User: The target is the cytochrome c oxidase copper chaperone from Saccharomycetales: MTETDKKQEQENHAECEDKPKPCCVCKPEKEERDTCILFNGQDSEKCKEFIEKYKECMKGYGFEVPSAN
The starting design is a 94-residue minibinder: SAVEAFLRAIRRLIAQGLSDEQIARRLVRRLKRRAPRAYRRLLENYDEEEIESSLRVIVRAQRRGGVSPANVRQVVSLRFPDVPAEVILEALAQ

Computed backbone of the complex, before any changes:
Amino acid sequence: MTETDKKQEQENHAECEDKPKPCCVCKPEKEERDTCILFNGQDSEKCKEFIEKYKECMKGYGFEVPSAN
Amino acid sequence: SAVEAFLRAIRRLIAQGLSDEQIARRLVRRLKRRAPRAYRRLLENYDEEEIESSLRVIVRAQRRGGVSPANVRQVVSLRFPDVPAEVILEALAQ
Repeated sequence: MTETDKKQEQENHAECEDKPKPCCVCKPEKEERDTCILFNGQDSEKCKEFIEKYKECMKGYGFEVPSAN
Repeated sequence: SAVEAFLRAIRRLIAQGLSDEQIARRLVRRLKRRAPRAYRRLLENYDEEEIESSLRVIVRAQRRGGVSPANVRQVVSLRFPDVPAEVILEALAQ
């Protein structure tokens, strides 16, 4: 359940206050990637766009995601 | 296998009428109780909410149906790379 400003953003109650940490950013993109993988598998063509979207989001925060994921 | 037992455990909790959030919270408590060293290792890189959220994604998918054990193992490995997936799955399967 989310409120308007904080639905897909990090929680204020979490240890993630020291942004940016890999665990605390790009959560919606990570969830979409994982949901696709759960139904289709990591190597599915259907999941390429979600894997790349997550990688690009993490790159924007300065994090590198391994090619395998 | 541990993955199949984990998925069966989720299905039993679904049958009890619990929400995805309630099930994920119970799974975190199981992990903490049954694999305390692994849980402590996870807390070095994740807060408890992120651990719970990772499990909630899997619970939501199991409720919909159509997930394969191999795909679940892949997601556990991606979400928790510092702990062997079998350690997590075995703790949650009990």
Where do they meet?

Advisor: Every structure and binding outcome here is computed, not measured. Binder helices 4 and 5 and their connecting loop cover a mostly helical site. The binder's Ile58, Ala61, Val67, Val72 and Val75 gather around the target's hydrophobic Ile37, Leu38 and Phe39. Alongside, salt bridges join binder Glu50 to target Lys27 and Lys30, binder Arg60 to target Glu31, and binder Arg79 to target Asp34.

User: Would the I58A variant bind less well than the starting design?

Advisor: Yes, it is predicted to bind less well. Ile58 in helix 4 rests against target Leu38, which alanine hardly reaches, so lost hydrophobic packing probably explains it. The starting design remains the running best.

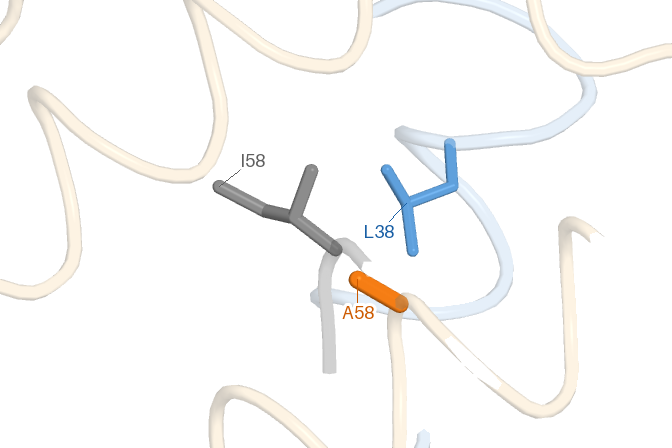
I58A beside target Leu38, with the old side chain gray, the new one orange and the target blue. In every panel, a dashed line is a polar contact in that particular model; the text counts only contacts that most of the models share.

User: Would I58F+R60S+A61M leave the binder binding any differently?

Advisor: Yes, far more weakly, by prediction. No reliable pose emerges, so the new contacts are unknown. Serine gives up the charge that pairs with target Glu31, and the two bulkier helix 4 residues may crowd target Leu38 and Phe39.

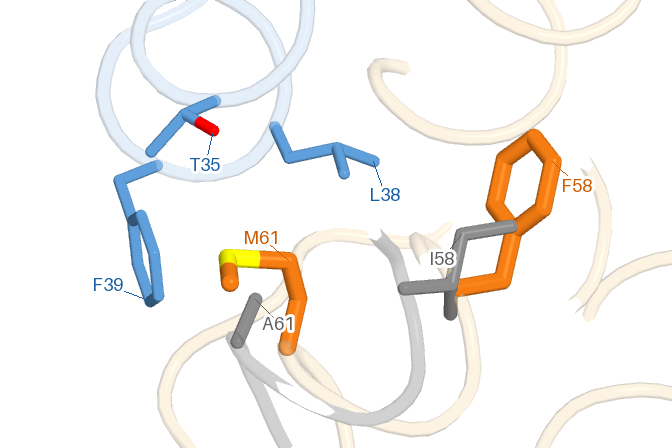
A61M and I58F near target Thr35, Leu38 and Phe39.

User: True or false: N71F+L78F+R79K would boost affinity.

Advisor: False; predicted affinity falls steeply, and the binder's placement becomes uncertain. In the running best's helix 5, Asn71 hydrogen-bonds to the backbone of target Ile37 and Leu38, Leu78 lies against target Arg33, and Arg79 pairs with target Asp34. Phenylalanine cannot make asparagine's hydrogen bonds, though any of the replacements could contribute.

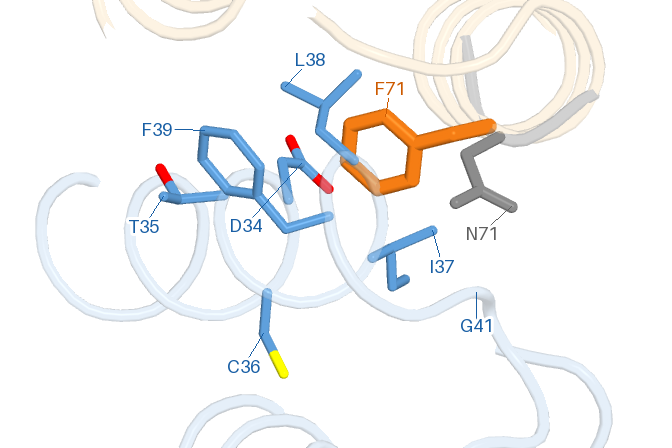
N71F laid onto the earlier pose, near target Ile37, Leu38 and Gly41.

User: Should I expect R60A+A61K+R79L to leave binding intact, or change it?

Advisor: Expect a change, much for the worse, with no dependable pose. The arginines that pair with target Glu31 and Asp34 both go, and lysine brings a charge beside target Leu38 and Phe39. Either could be costly.

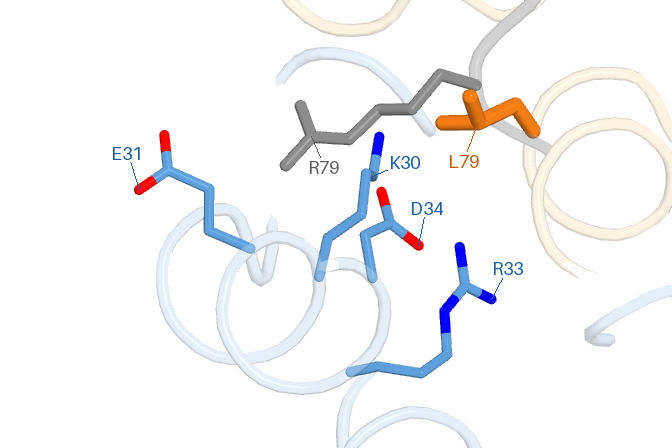
R79L among target Lys30, Glu31, Arg33 and Asp34.

User: What happens to binding in the N45H+D47T+G66P variant?

Advisor: It likely stays put. Binder positions 45 and 66 only graze target Cys23 and Phe39, respectively, before and after. Loop residue 47 trades faint contact with target Glu15 and Cys16 for packing against target Ala14, without evident benefit.

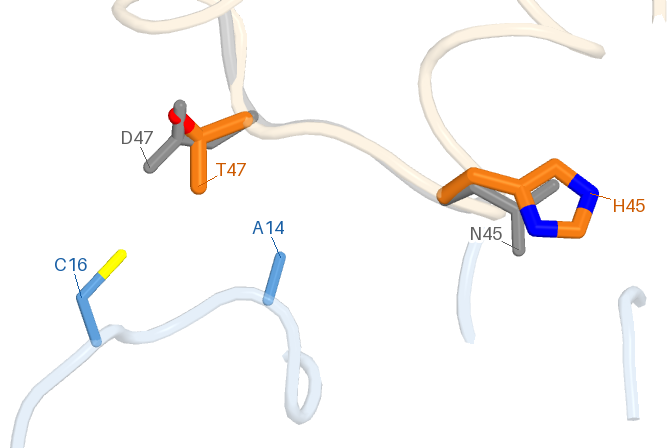
D47T and N45H near target Ala14 and Cys16, with the old binder laid onto the new pose.

User: Would E50L+N71A+V75I bind less well than the running best?

Advisor: Yes, far less well in the prediction, which cannot place it reliably. Leucine cannot keep the salt bridges to target Lys27 and Lys30, nor alanine the hydrogen bonds to the target backbone. Isoleucine also adds bulk where binder Val75 meets target Asp34, Ile37 and Leu38.

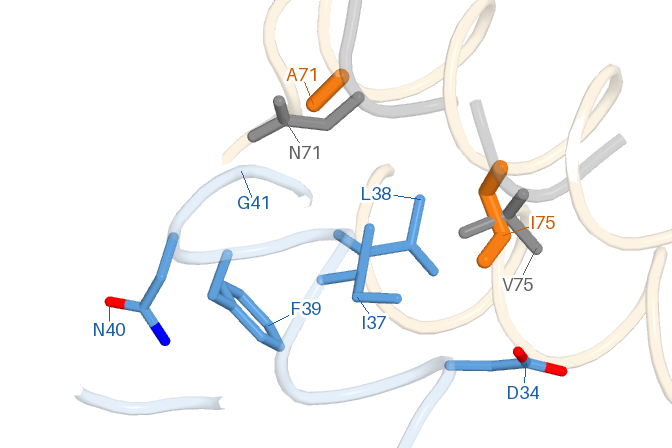
N71A and V75I near target Asp34, Ile37 and Leu38.

User: Would I58A+G66I+V75Q bind any differently?

Advisor: Yes, it is expected to bind far more weakly, and its pose is unresolved. I58A is already unfavorable alone. The further loss may come from polar glutamine facing target Ile37 and Leu38, or from isoleucine straining the binder's loop.

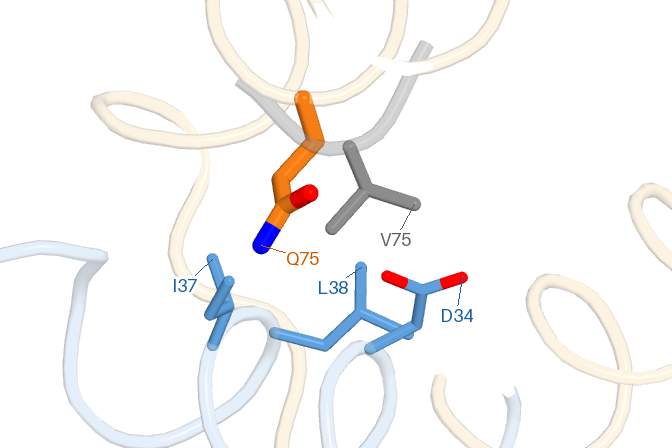
V75Q laid onto the earlier pose, beside target Asp34, Ile37 and Leu38.

User: True or false: N45H+D47T+Q62H would raise affinity.

Advisor: False; computed affinity stays level. Binder His45 and Thr47 only skim the target, like their predecessors, and position 62 in helix 4 makes no lasting contact either way. The starting design is still the running best.

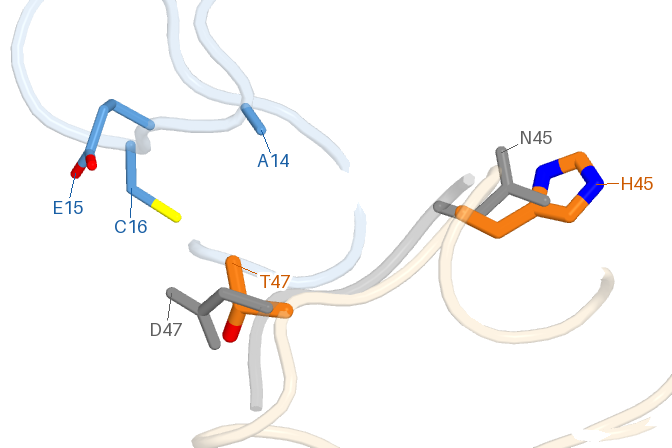
D47T and N45H near target Ala14, Glu15 and Cys16.

User: Should I expect Y46N to leave binding intact, or change it?

Advisor: Expect a change for the better, making this the running best. Tyr46, in a binder loop, lies against target Cys23, while asparagine only brushes it. The reduced contact does not explain the gain.

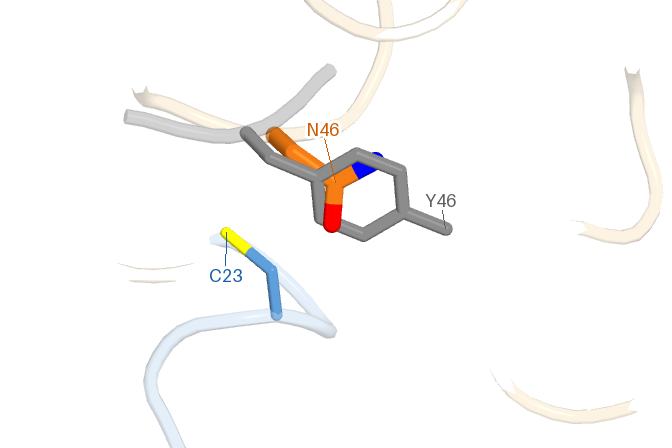
Y46N beside target Cys23.

User: What happens to binding with V3A+E21D+V67I?

Advisor: It is predicted to stay put, so these are not kept. In the running best, loop residue Val67 contacts target Phe39, and isoleucine reaches target Leu38 too. Positions 3 and 21, in binder helices 1 and 2, make no steady contact.

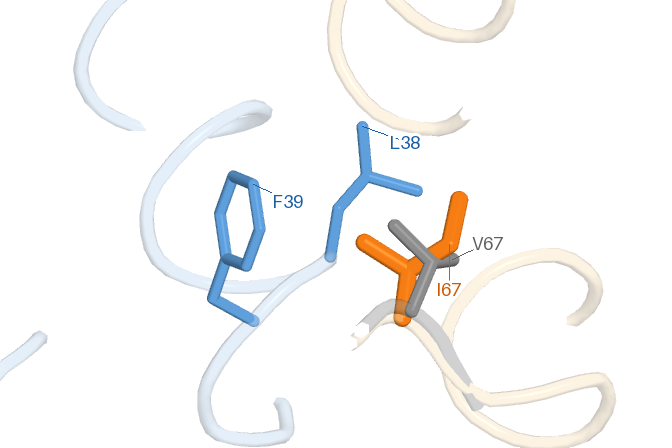
V67I beside target Leu38 and Phe39.

User: Would E4R+D47T+V67I bind less well than the running best?

Advisor: No, it is predicted to bind better, and all three carry forward. Binder Ile67 again spans target Leu38 and Phe39, Thr47 gains a light touch on target Cys23, and position 4 in helix 1 stays off the interface. Since D47T and V67I also appear in neutral trials, E4R or the combination may matter, but no trial separates them.

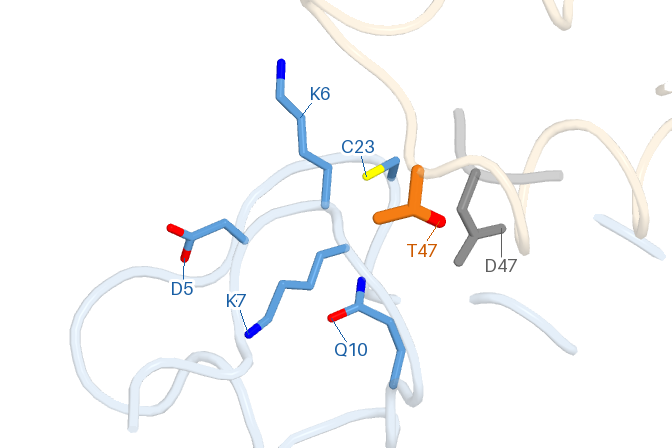
D47T with target Cys23, Lys6, Lys7 and Gln10.

User: Would G66P leave the binder binding any differently?

Advisor: No, essentially no differently, as modelled. Glycine and proline both just brush target Phe39. The loop seems to tolerate the stiffer residue, but the running best keeps glycine.

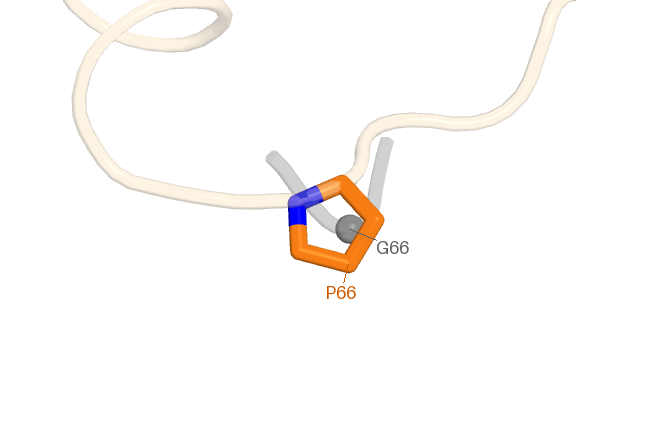
G66P, with no target residue close enough to draw.

User: True or false: V76I would boost affinity.

Advisor: False; predicted affinity holds level, and valine stays. Neither side chain at this helix 5 position steadily touches the target, so the extra carbon presumably adds nothing.

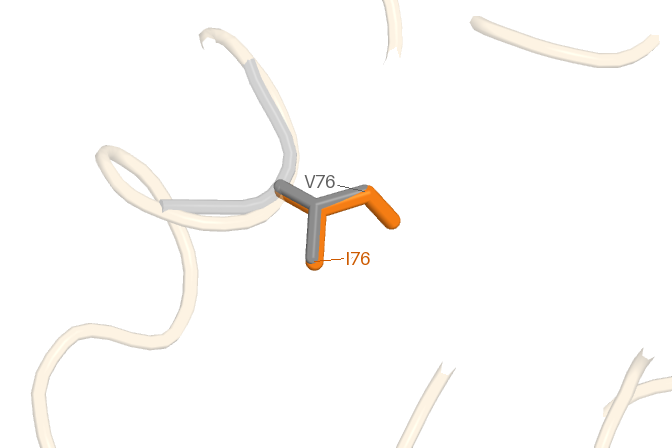
V76I, with no target residue within drawing range.

User: Should I expect V57I+A61I+N71D to preserve binding, or change it?

Advisor: Expect a large change for the worse, with no trustworthy pose. Binder Val57 sits against target Glu31, and Ala61 against target Leu38 and Phe39, where isoleucines may not fit. Aspartate also lacks the amide that lets binder Asn71 donate hydrogen bonds to the target backbone.

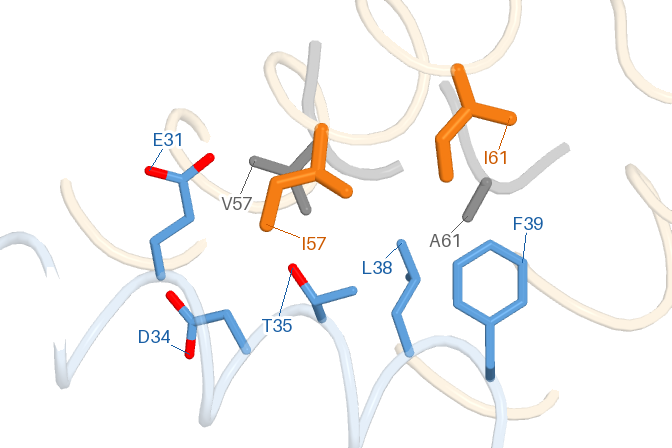
V57I and A61I near target Glu31, Leu38 and Phe39.

User: What happens to binding in the E50L+V75H+L78S variant?

Advisor: It likely drops sharply, and the modelled pose shifts. Binder Leu50 still meets target Cys23 but loses the lysine salt bridges, His75 loses target Ile37, and Ser78 leaves target Arg33. Binder Arg56 gains a salt bridge to target Glu31, which apparently cannot offset these losses and the broken hydrogen bonds to the backbone of target Ile37 and Gln42.

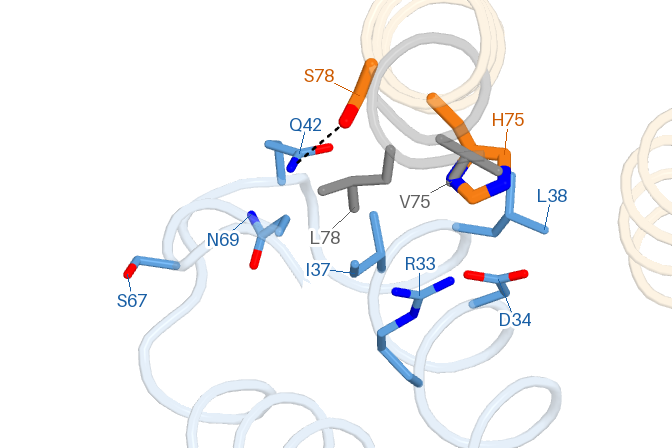
V75H and L78S near target Arg33, Asp34, Ile37 and Leu38.

User: Would N45D+A61F+I67M bind less well than the running best?

Advisor: Yes, far less well, by prediction. Binder positions 45 and 67 keep their contacts, but Phe61 meets target Thr35 and Phe39 instead of Leu38 and Phe39. Binder Val57, Ile58 and Arg64 all lose their packing, suggesting that the ring props helix 4 away, though A61F is not tested alone.

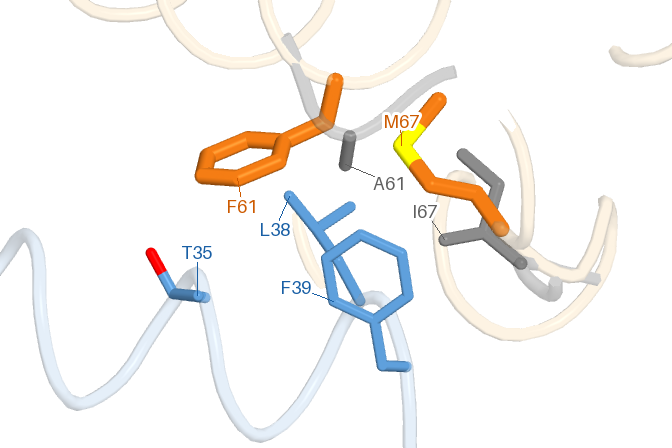
A61F and I67M beside target Thr35, Leu38 and Phe39.

User: Would L42I+A70R+S77R bind any differently?

Advisor: Yes, more strongly in the prediction, and it becomes the running best. Arg70 in helix 5 just reaches target Asp43, which alanine does not, while binder positions 42 and 77 still make no steady contact. Attraction between opposite charges may help, but these contacts explain little and single out no replacement.

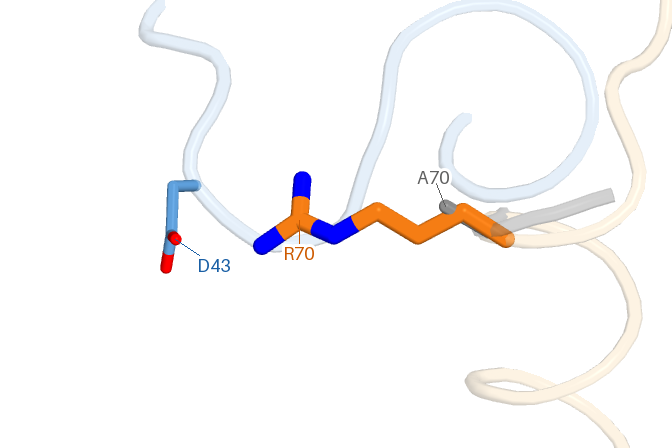
A70R near target Asp43.

User: True or false: T47R+V72Y+R79D would boost affinity.

Advisor: False; computed affinity drops a long way. Binder Asp79 gains a salt bridge to target Arg33 but now faces target Asp34 with the same charge, and binder Arg47 approaches the similarly positive target Lys27. Binder Tyr72 stays against target Leu38, while Ile58, Ala61 and Asn71 each lose a contact. Both repulsion and crowding are plausible.

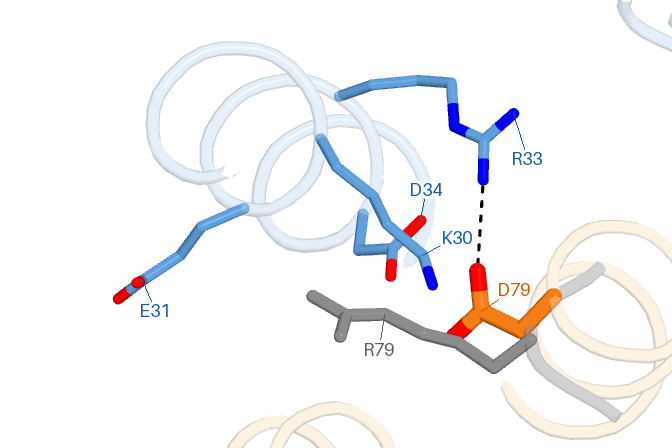
R79D among target Lys30, Glu31, Arg33 and Asp34.

User: Should I expect V75A to leave binding intact, or change it?

Advisor: Expect a change for the worse, so valine stays. Binder Val75 spans target Asp34, Ile37 and Leu38, whereas alanine reaches only Leu38. Binder Asn71 also loses its hydrogen bond to target Ile37, and Arg79 its salt bridge to target Asp34, suggesting that valine helps seat helix 5.

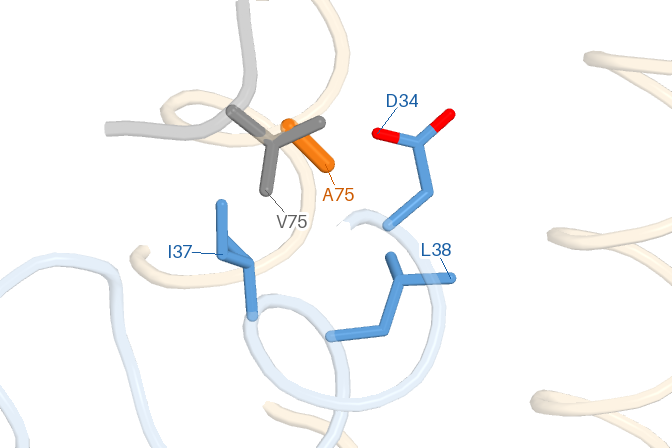
V75A beside target Asp34, Ile37 and Leu38.

User: Which design comes out best overall?

Advisor: The one carrying E4R+L42I+Y46N+D47T+V67I+A70R+S77R, which has a confidently modelled interface and is predicted to bind far better than the start: SAVRAFLRAIRRLIAQGLSDEQIARRLVRRLKRRAPRAYRRILENNTEEEIESSLRVIVRAQRRGGISPRNVRQVVRLRFPDVPAEVILEALAQ

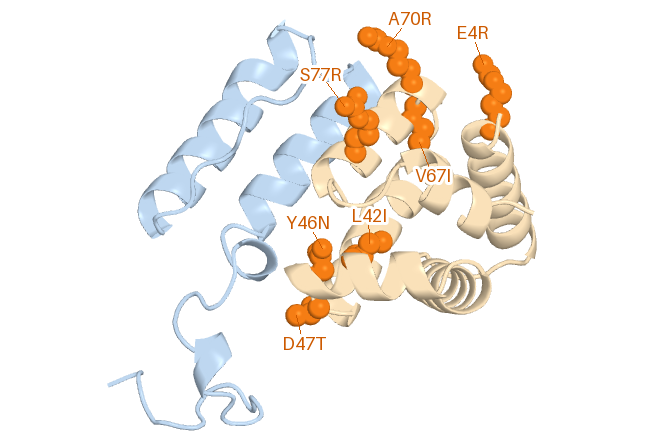
The final complex, with the target pale blue, the binder pale orange and side chains that differ from the start as orange spheres.

User: What does this target want from a binder?

Advisor: The predictions favor closely fitted aliphatic side chains around target Ile37, Leu38 and Phe39. Binder Ile58 and Val75 have the clearest support, since trimming either alone lowers predicted binding. Combined replacements suggest, less directly, keeping binder position 61 small and a hydrogen-bond donor at Asn71. They also favor matched charges: binder Glu50 facing target Lys27 and Lys30, and binder Arg60 and Arg79 facing target Glu31 and Asp34.

Variants that add bulk at binder position 61, put polar residues at 75 or remove those charge pairs all fare poorly. The predicted gains come from preserving this core and changing mostly its surroundings, including a smaller, polar residue at binder position 46.